The target is MraZ, a bacterial transcriptional regulator, here from Gemmatimonadetes. The sequence used may represent just one domain of the protein.

Target sequence: MDGFLGSYRHSLDAKGRVSLPAPFRHGSDSESFVLIRAHDDALTLYPDDAWREVANRLREMRERRPDVRHLLLRLTGNAHRIVPDGQGRILIPERLREEAHLDDEVLIVGALDKIEIWNPEWFEQRTAVGPEEFDELAASIFA

The starting design is a 79-residue minibinder with three helices: SEEEEDEEAIRIIAQGIRYFVTEMRFGREQGKEKSLSDFSPKEQEFLQKIKDKGKELMKKYGLSKEQFIKILYKYAVYN

The site takes in the target's C-terminal stretch, from Arg126 to Ala143, where Phe134, Leu137, Ile141 and Phe142 offer a hydrophobic surface. It also includes the N-terminus around Met1 and a loop bearing Leu112 and Asp113. All structures and binding effects described here are computed predictions, not measurements. Each variant is built on the template, meaning the best design so far, and judged against it. Changes always refer to binder positions.

We begin with K65Q in the binder's third helix, where Lys65 rests against the target's Phe142. Predicted binding strength seems level with the template. Gln65 keeps the same contact, although the binder's Ile17 loses touch with the target's Ile141. The positive charge appears dispensable here, and the starting design remains the template.

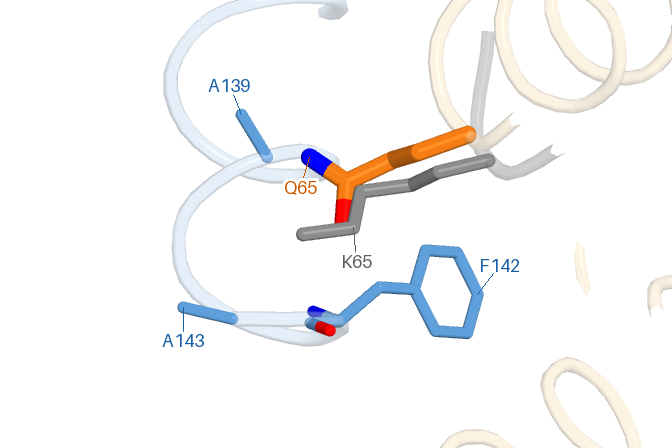
K65Q near the target's Ala139, Phe142 and Ala143, with the old side chain in gray, the new one in orange and target residues in blue. The close-ups each come from a single predicted structure, whose polar contacts are dashed; the text follows the consensus of the predictions, so the two can differ.

K65R replaces the same lysine, again beside the target's Phe142, with a larger positive side chain. The binder is expected to bind just as tightly, so the change is not kept. Arg65 also lies against Phe142. Lysine, glutamine and arginine all have a stalk of methylene groups, which may be all that this aromatic ring needs from the position.

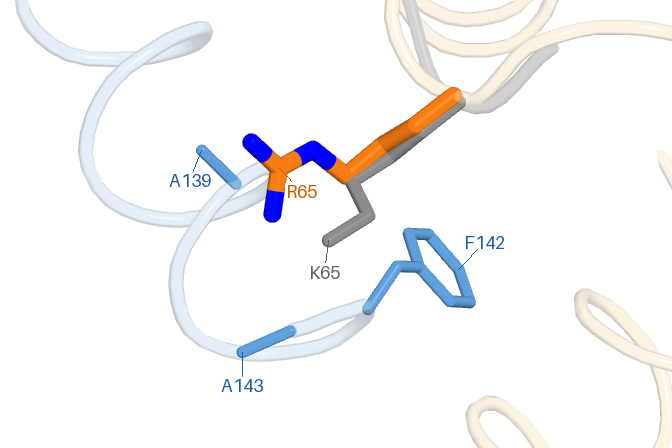
K65R with the target's Ala139, Phe142 and Ala143.

In S37D+S40N+K51I, two changes fall in a binder loop and one in the second helix. Ser37 has no stable partner on the target, Ser40 hydrogen-bonds to the target's Asp113, and Lys51 touches its Ile141. With these installed, the design is predicted to be an equivalent binder, and the template stays. Asp37 still finds no partner, Asn40 preserves the hydrogen bond, and Ile51 still meets Ile141, while the binder's Ile17 slips off the target's Phe142. Each new residue does much the same job as the old one, which probably explains the tie.

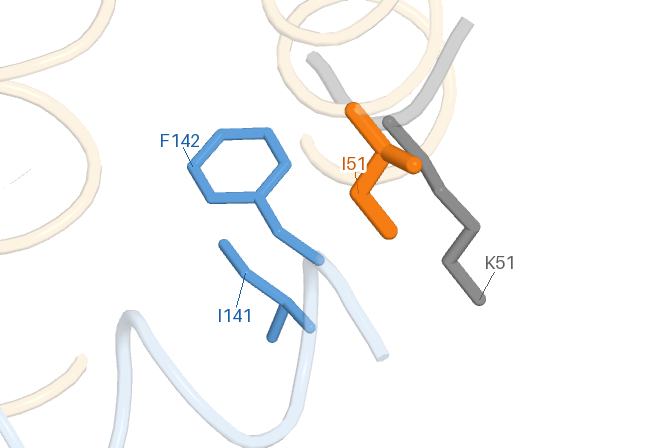
K51I with the target's Ile141 and Phe142.

F26R+S35T+L72V alters three separate regions. Phe26, in the first helix, lies against the target's Trp118 and Arg126. Ser35, in the loop, makes no lasting contact, and Leu72, in the third helix, touches the target's Phe134 and Phe142. Predicted binding moves upward, and this variant becomes the template.

Arg26 reaches different target residues, lying against His39 and forming a salt bridge with Asp41. Thr35 stays clear of the target, and the smaller Val72 keeps only Phe134. Elsewhere, the binder's Arg18 settles against the target's Thr127, while its Glu29 loses a salt bridge to the target's Arg126. Arginine's fit to a polar, acidic patch is a plausible source of the gain, but the three changes arrive together and none can take the credit alone.

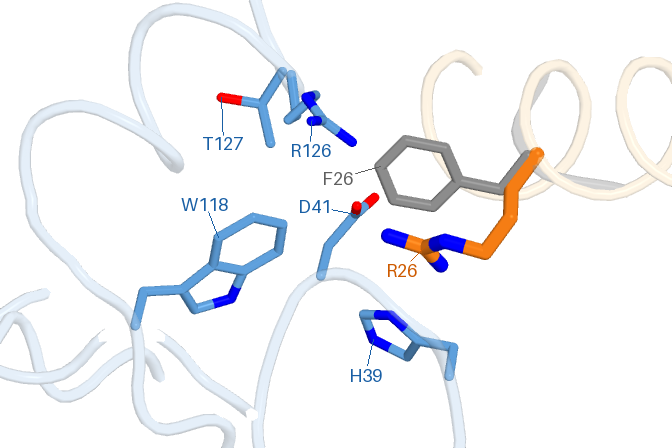
F26R with the target's His39, Asp41, Trp118, Arg126 and Thr127.

I12T puts a smaller, more polar residue in the first helix, where Ile12 contacts the target's Met1. The predicted effect on binding is no change, so Ile12 stays. Thr12 touches both Met1 and Leu5 of the target, while the binder's Lys51 loses contact with the target's Ile141. Threonine is branched like isoleucine and retains a methyl group, which seems enough for this spot.

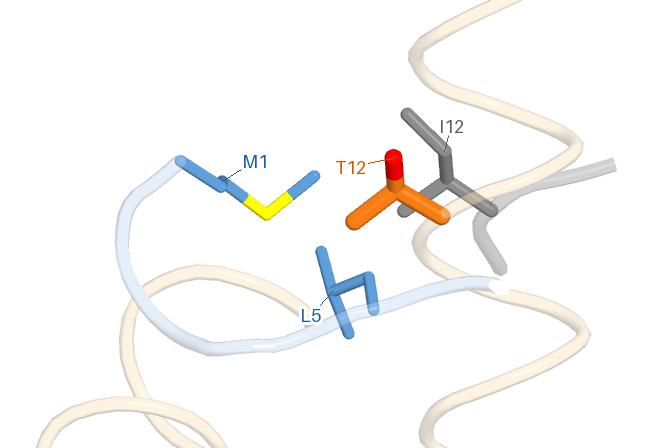
I12T with the target's Met1 and Leu5.

K51M removes the charge from a second-helix lysine that lay against the target's Ile141 in the starting design. Compared with the template, it produces equivalent predicted binding and is not carried forward. Met51 touches Ile141, but the neighboring binder residue Ile50 loses the target's Phe142. As with isoleucine earlier, a more hydrophobic side chain brings no evident benefit, perhaps because lysine's carbon chain can already provide the contact.

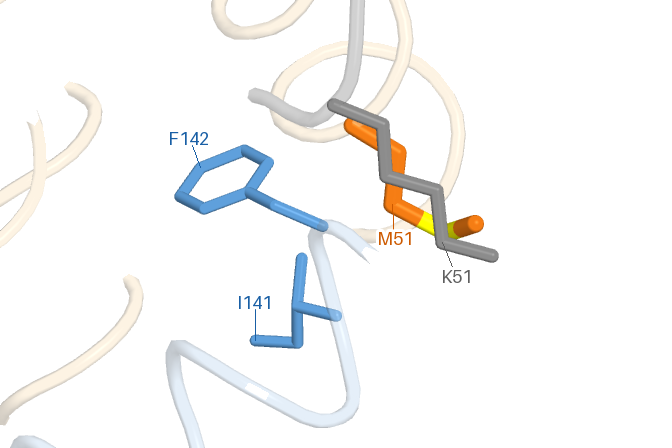
K51M with the target's Ile141 and Phe142.

R26Y+E43Q+Y73H makes a change in each helix. Arg26 engages the target's His39 and Asp41. Glu43 touches the target's Leu112 and sits near the like charge of Asp113. Tyr73 hydrogen-bonds to the backbone of the target's Val129 and covers Val129, Gly130, Pro131 and Phe134. Predicted binding strength is far lower than for the template, which is retained.

The model cannot place this variant reliably, so there are no new contacts to read. Tyrosine at 26 cannot form a salt bridge, and histidine at 73 is shorter than tyrosine and lacks its hydroxyl. Either could matter, and any benefit from removing the charge at 43 would be hidden.

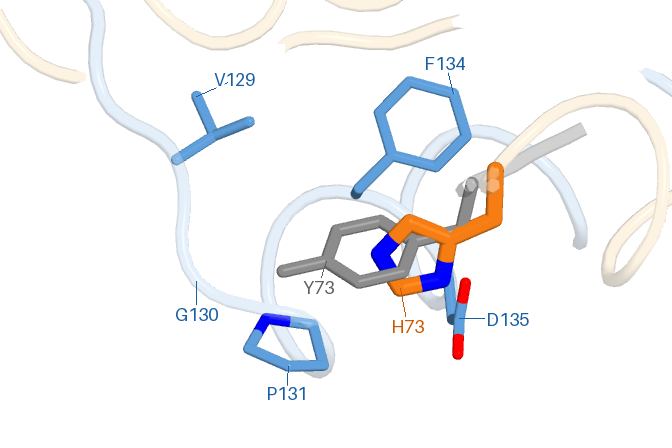
Y73H with the target's Val129, Gly130, Pro131, Phe134 and Asp135.

R18L changes a first-helix arginine that hydrogen-bonds to both the backbone and side chain of the target's Thr127 and also lies along Val129. The binder is expected to bind less tightly, so Arg18 stays. Leu18 makes nonpolar contacts with the target's Val129 and Phe134 but cannot supply the hydrogen bonds. The binder's Tyr73 also loses its side-on contact with Val129, while its Arg26 gains a salt bridge to the target's Glu116. Since this is a single change, it offers good evidence that arginine's bonds to Thr127 are worth more than the added hydrophobic contact.

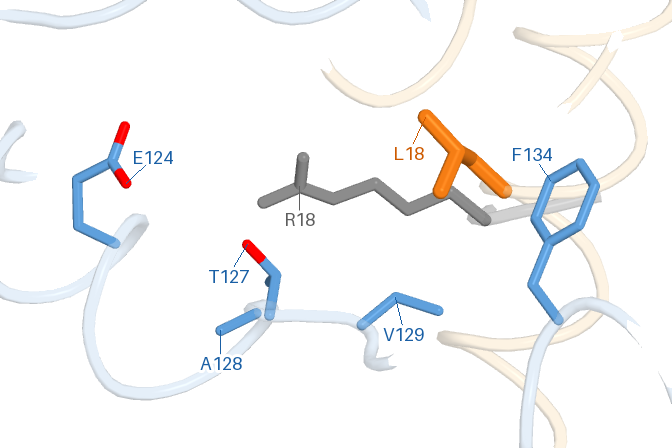
R18L with the target's Glu124, Thr127, Ala128, Val129 and Phe134.

V21G+T22N+M24I continues along the first helix. Val21 nestles among the target's Val129, Glu133 and Leu137, Thr22 touches its Thr127, and Met24 touches its Leu137. With these installed, the design is predicted to be an inferior binder, and it is set aside.

Gly21 only grazes Glu133 and Leu137, and Ile24 hardly reaches Leu137, though Asn22 adds a hydrogen bond to the Thr127 backbone. Contacts shift elsewhere too: the binder's Ile17 picks up Leu137, while its Glu43 and Phe46 lose the target's Leu112 and Leu5, respectively. The likeliest reading is that thinner packing around Leu137 outweighs the new bond. Glycine also tends to destabilize helices.

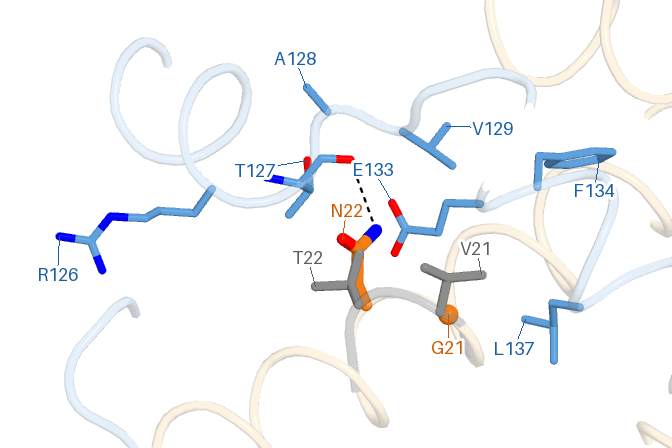
V21G+T22N with the target's Arg126, Thr127, Val129, Glu133, Phe134 and Leu137.

F46Y+K51T+Y73H involves the second and third helices. Phe46 sits among the target's Met1, Leu5 and Leu112, position 51 faces its Ile141, and Tyr73 spans its Val129 to Phe134 segment. Predicted binding moves sharply downward, and the template is unchanged.

No dependable model of the complex emerges. Y73H has now appeared in two variants with large losses, which makes it a suspect, although neither isolates it. Adding a hydroxyl at 46, among nonpolar target side chains, could also be costly.

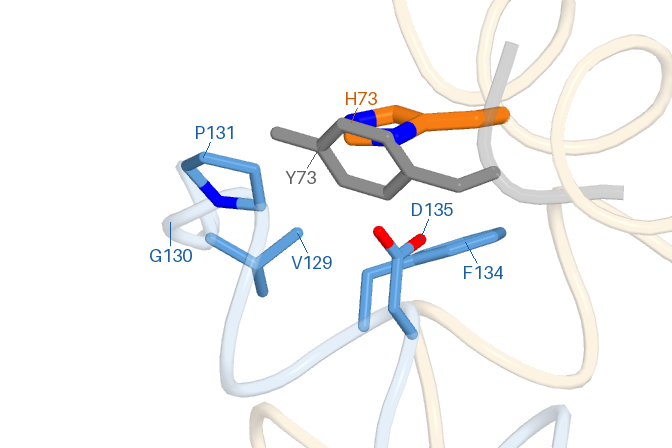
Y73H with the target's Val129, Gly130, Pro131, Phe134 and Asp135.

K42F lies near the start of the second helix, where Lys42 rests against the target's Asp113. The prediction for binding is a large gain, and this variant becomes the template.

Phe42 keeps the contact with Asp113 and extends to the target's Gly3 and Leu112. The binder's Ile50 also moves from the target's Phe142 to its Met1, and the binder's Leu36 loses the target's Leu137. As the only change, K42F earns the credit. The flat ring probably fills space between the target's N-terminus and its Leu112 loop better than a flexible lysine does. Notice that Lys42 made no salt bridge with Asp113: opposite charges can be neighbors without forming a useful pair.

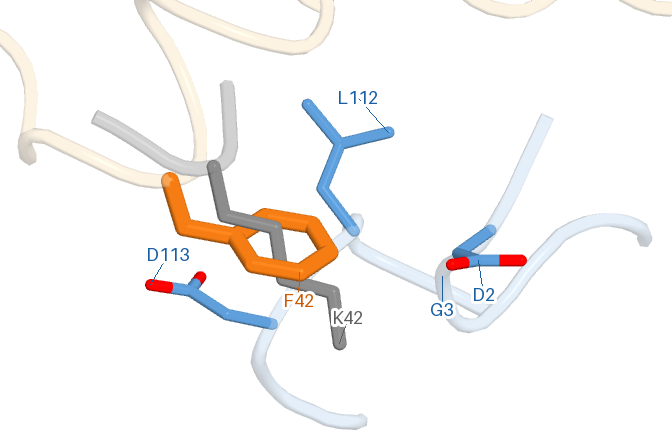
K42F with the target's Asp2, Gly3, Leu112 and Asp113.

R18K+F20L+V72L makes three fairly conservative changes. Arg18 hydrogen-bonds to the target's Thr127 and touches Val129, Phe20 contacts the target's Leu112, and Val72 contacts its Phe134. Compared with the template, the variant produces looser predicted binding and is dropped.

Lys18 keeps Val129 but loses the bonds to Thr127, while Leu20 leaves Leu112 and only brushes the target's Leu137. Leu72 regains the target's Phe142, and the binder's Arg28 forms a salt bridge with the target's Glu133, evidently without making up the difference. The blame cannot be divided, but the result agrees with R18L in suggesting that position 18 needs arginine's reach and hydrogen-bonding group, beyond a positive charge.

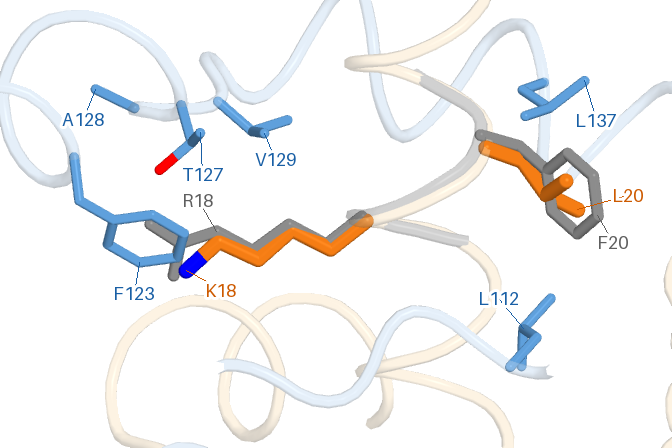
R18K+F20L with the target's Leu112, Phe123, Thr127, Ala128, Val129 and Leu137.

R26L changes the first-helix arginine that, in the current template, lies against the target's His39 without a steady salt bridge. Predicted binding strength is lower than for the template, so Arg26 stays. Leu26 loses His39 and makes only glancing contact with the target's Asp41, Trp118 and Arg126. This single change shows that the position matters. A long, positive side chain probably suits a patch flanked by the target's Asp41 and Glu116, even when no particular salt bridge persists.

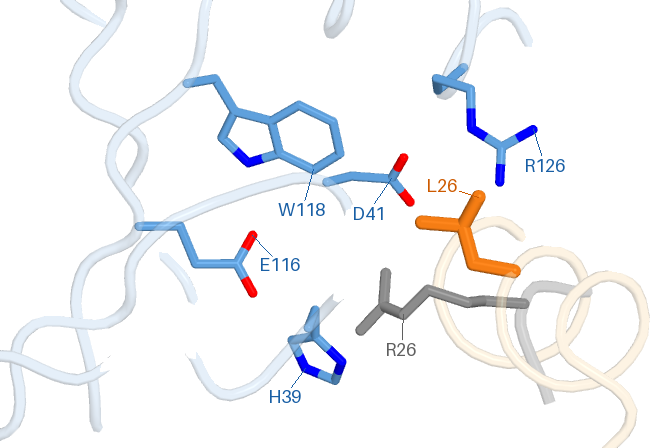
R26L with the target's His39, Asp41, Glu116, Trp118 and Arg126.

I17W+E43F+K49D affects the first two helices. Ile17 sits among the target's Phe134, Ala138, Ile141 and Phe142. Glu43 touches the target's Leu112 and, although near Asp113, now forms a salt bridge with its Lys114. Lys49 touches the target's Met1. The binder is expected to bind far less tightly, and the template stands.

The binding geometry is too uncertain to interpret. Tryptophan may be too bulky for the space that Ile17 fills, Phe43 cannot keep the salt bridge, and Asp49 could bring a negative charge close to the target's Asp2. Any of these might contribute.

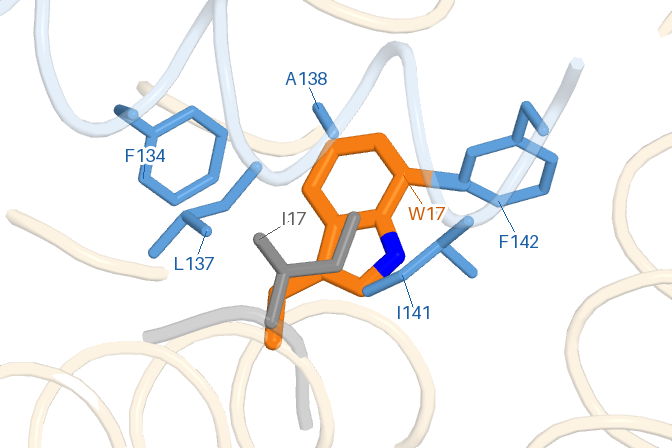
I17W with the target's Phe134, Leu137, Ala138, Ile141 and Phe142.

V21K+I69S+V72Y changes three residues facing the target's C-terminal region. Val21 contacts Val129, Glu133 and Leu137 there, Ile69 contacts Phe134, Asp135, Ala138, Ala139 and Phe142, and Val72 contacts Phe134. With these installed, the design is predicted to be a far inferior binder and is not kept.

Here too, the model finds no trustworthy placement. The variant puts a charge into a largely nonpolar spot, removes a broad hydrophobic contact and adds a bulky ring. Disrupted packing around the target's Phe134 and Leu137 is a reasonable inference, though no single change can be blamed.

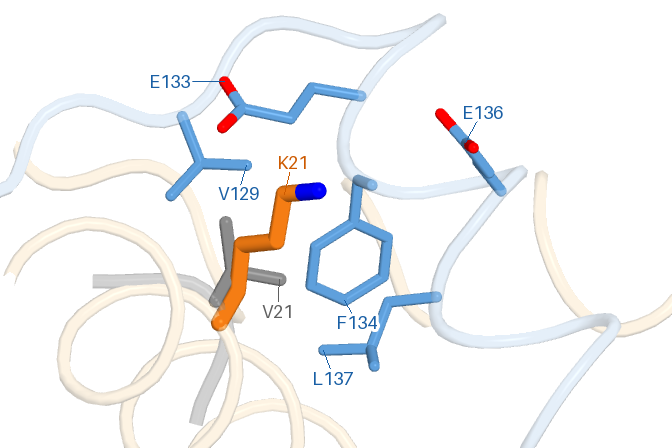
V21K with the target's Val129, Glu133, Phe134, Glu136 and Leu137.

I12T returns on the template that carries Phe42, where Ile12 touches both Met1 and Leu5 of the target. Predicted binding moves neither up nor down, and Ile12 stays. Thr12 preserves both contacts, and the binder's Pro41 picks up the target's Glu53. The same result on two templates suggests that either branched side chain serves here.

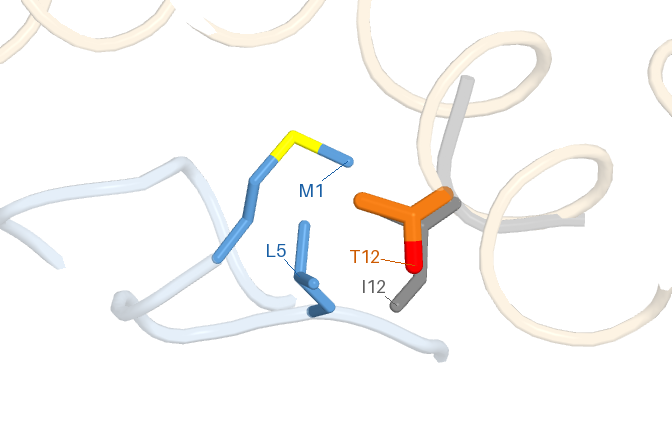
I12T with the target's Met1 and Leu5.

The best design overall carries F26R+S35T+K42F+L72V. It is predicted to bind far better than the starting design, with a confidently modelled interface.

Final sequence: SEEEEDEEAIRIIAQGIRYFVTEMRRGREQGKEKTLSDFSPFEQEFLQKIKDKGKELMKKYGLSKEQFIKIVYKYAVYN

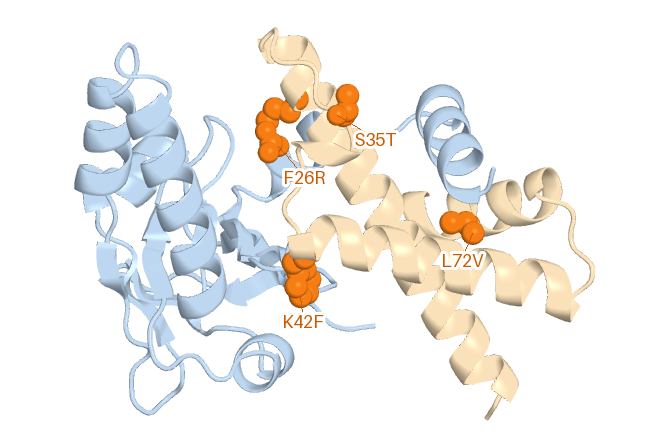
The final complex, with the target in pale blue, the binder in pale orange and side chains that differ from the start as orange spheres.

For this target, the predictions favor a binder that covers two hydrophobic areas and places arginines at nearby polar sites. At the target's N-terminus and Leu112 loop, phenylalanine at binder position 42 is the clearest gain, alongside the existing Phe20 and Phe46. Against the target's Phe134, Leu137, Ile141 and Phe142, the favored design keeps medium-sized nonpolar residues at 17, 21, 24, 69 and 72, with Tyr73 bonding to the Val129 backbone. Support for those choices comes from variants with several changes, so it is less specific. Single changes support arginine at 18, which hydrogen-bonds to the target's Thr127, and at 26, beside the target's His39 and Asp41.

Binder positions 12 and 65 tolerate the substitutions tried, and 51 accepts isoleucine or methionine, all without predicted gain. The predictions argue against exchanging either key arginine for leucine. More tentatively, they argue against lysine at 18, histidine at 73, and glycine, charge, small polar residues or extra bulk where the binder meets the target's C-terminal hydrophobic surface.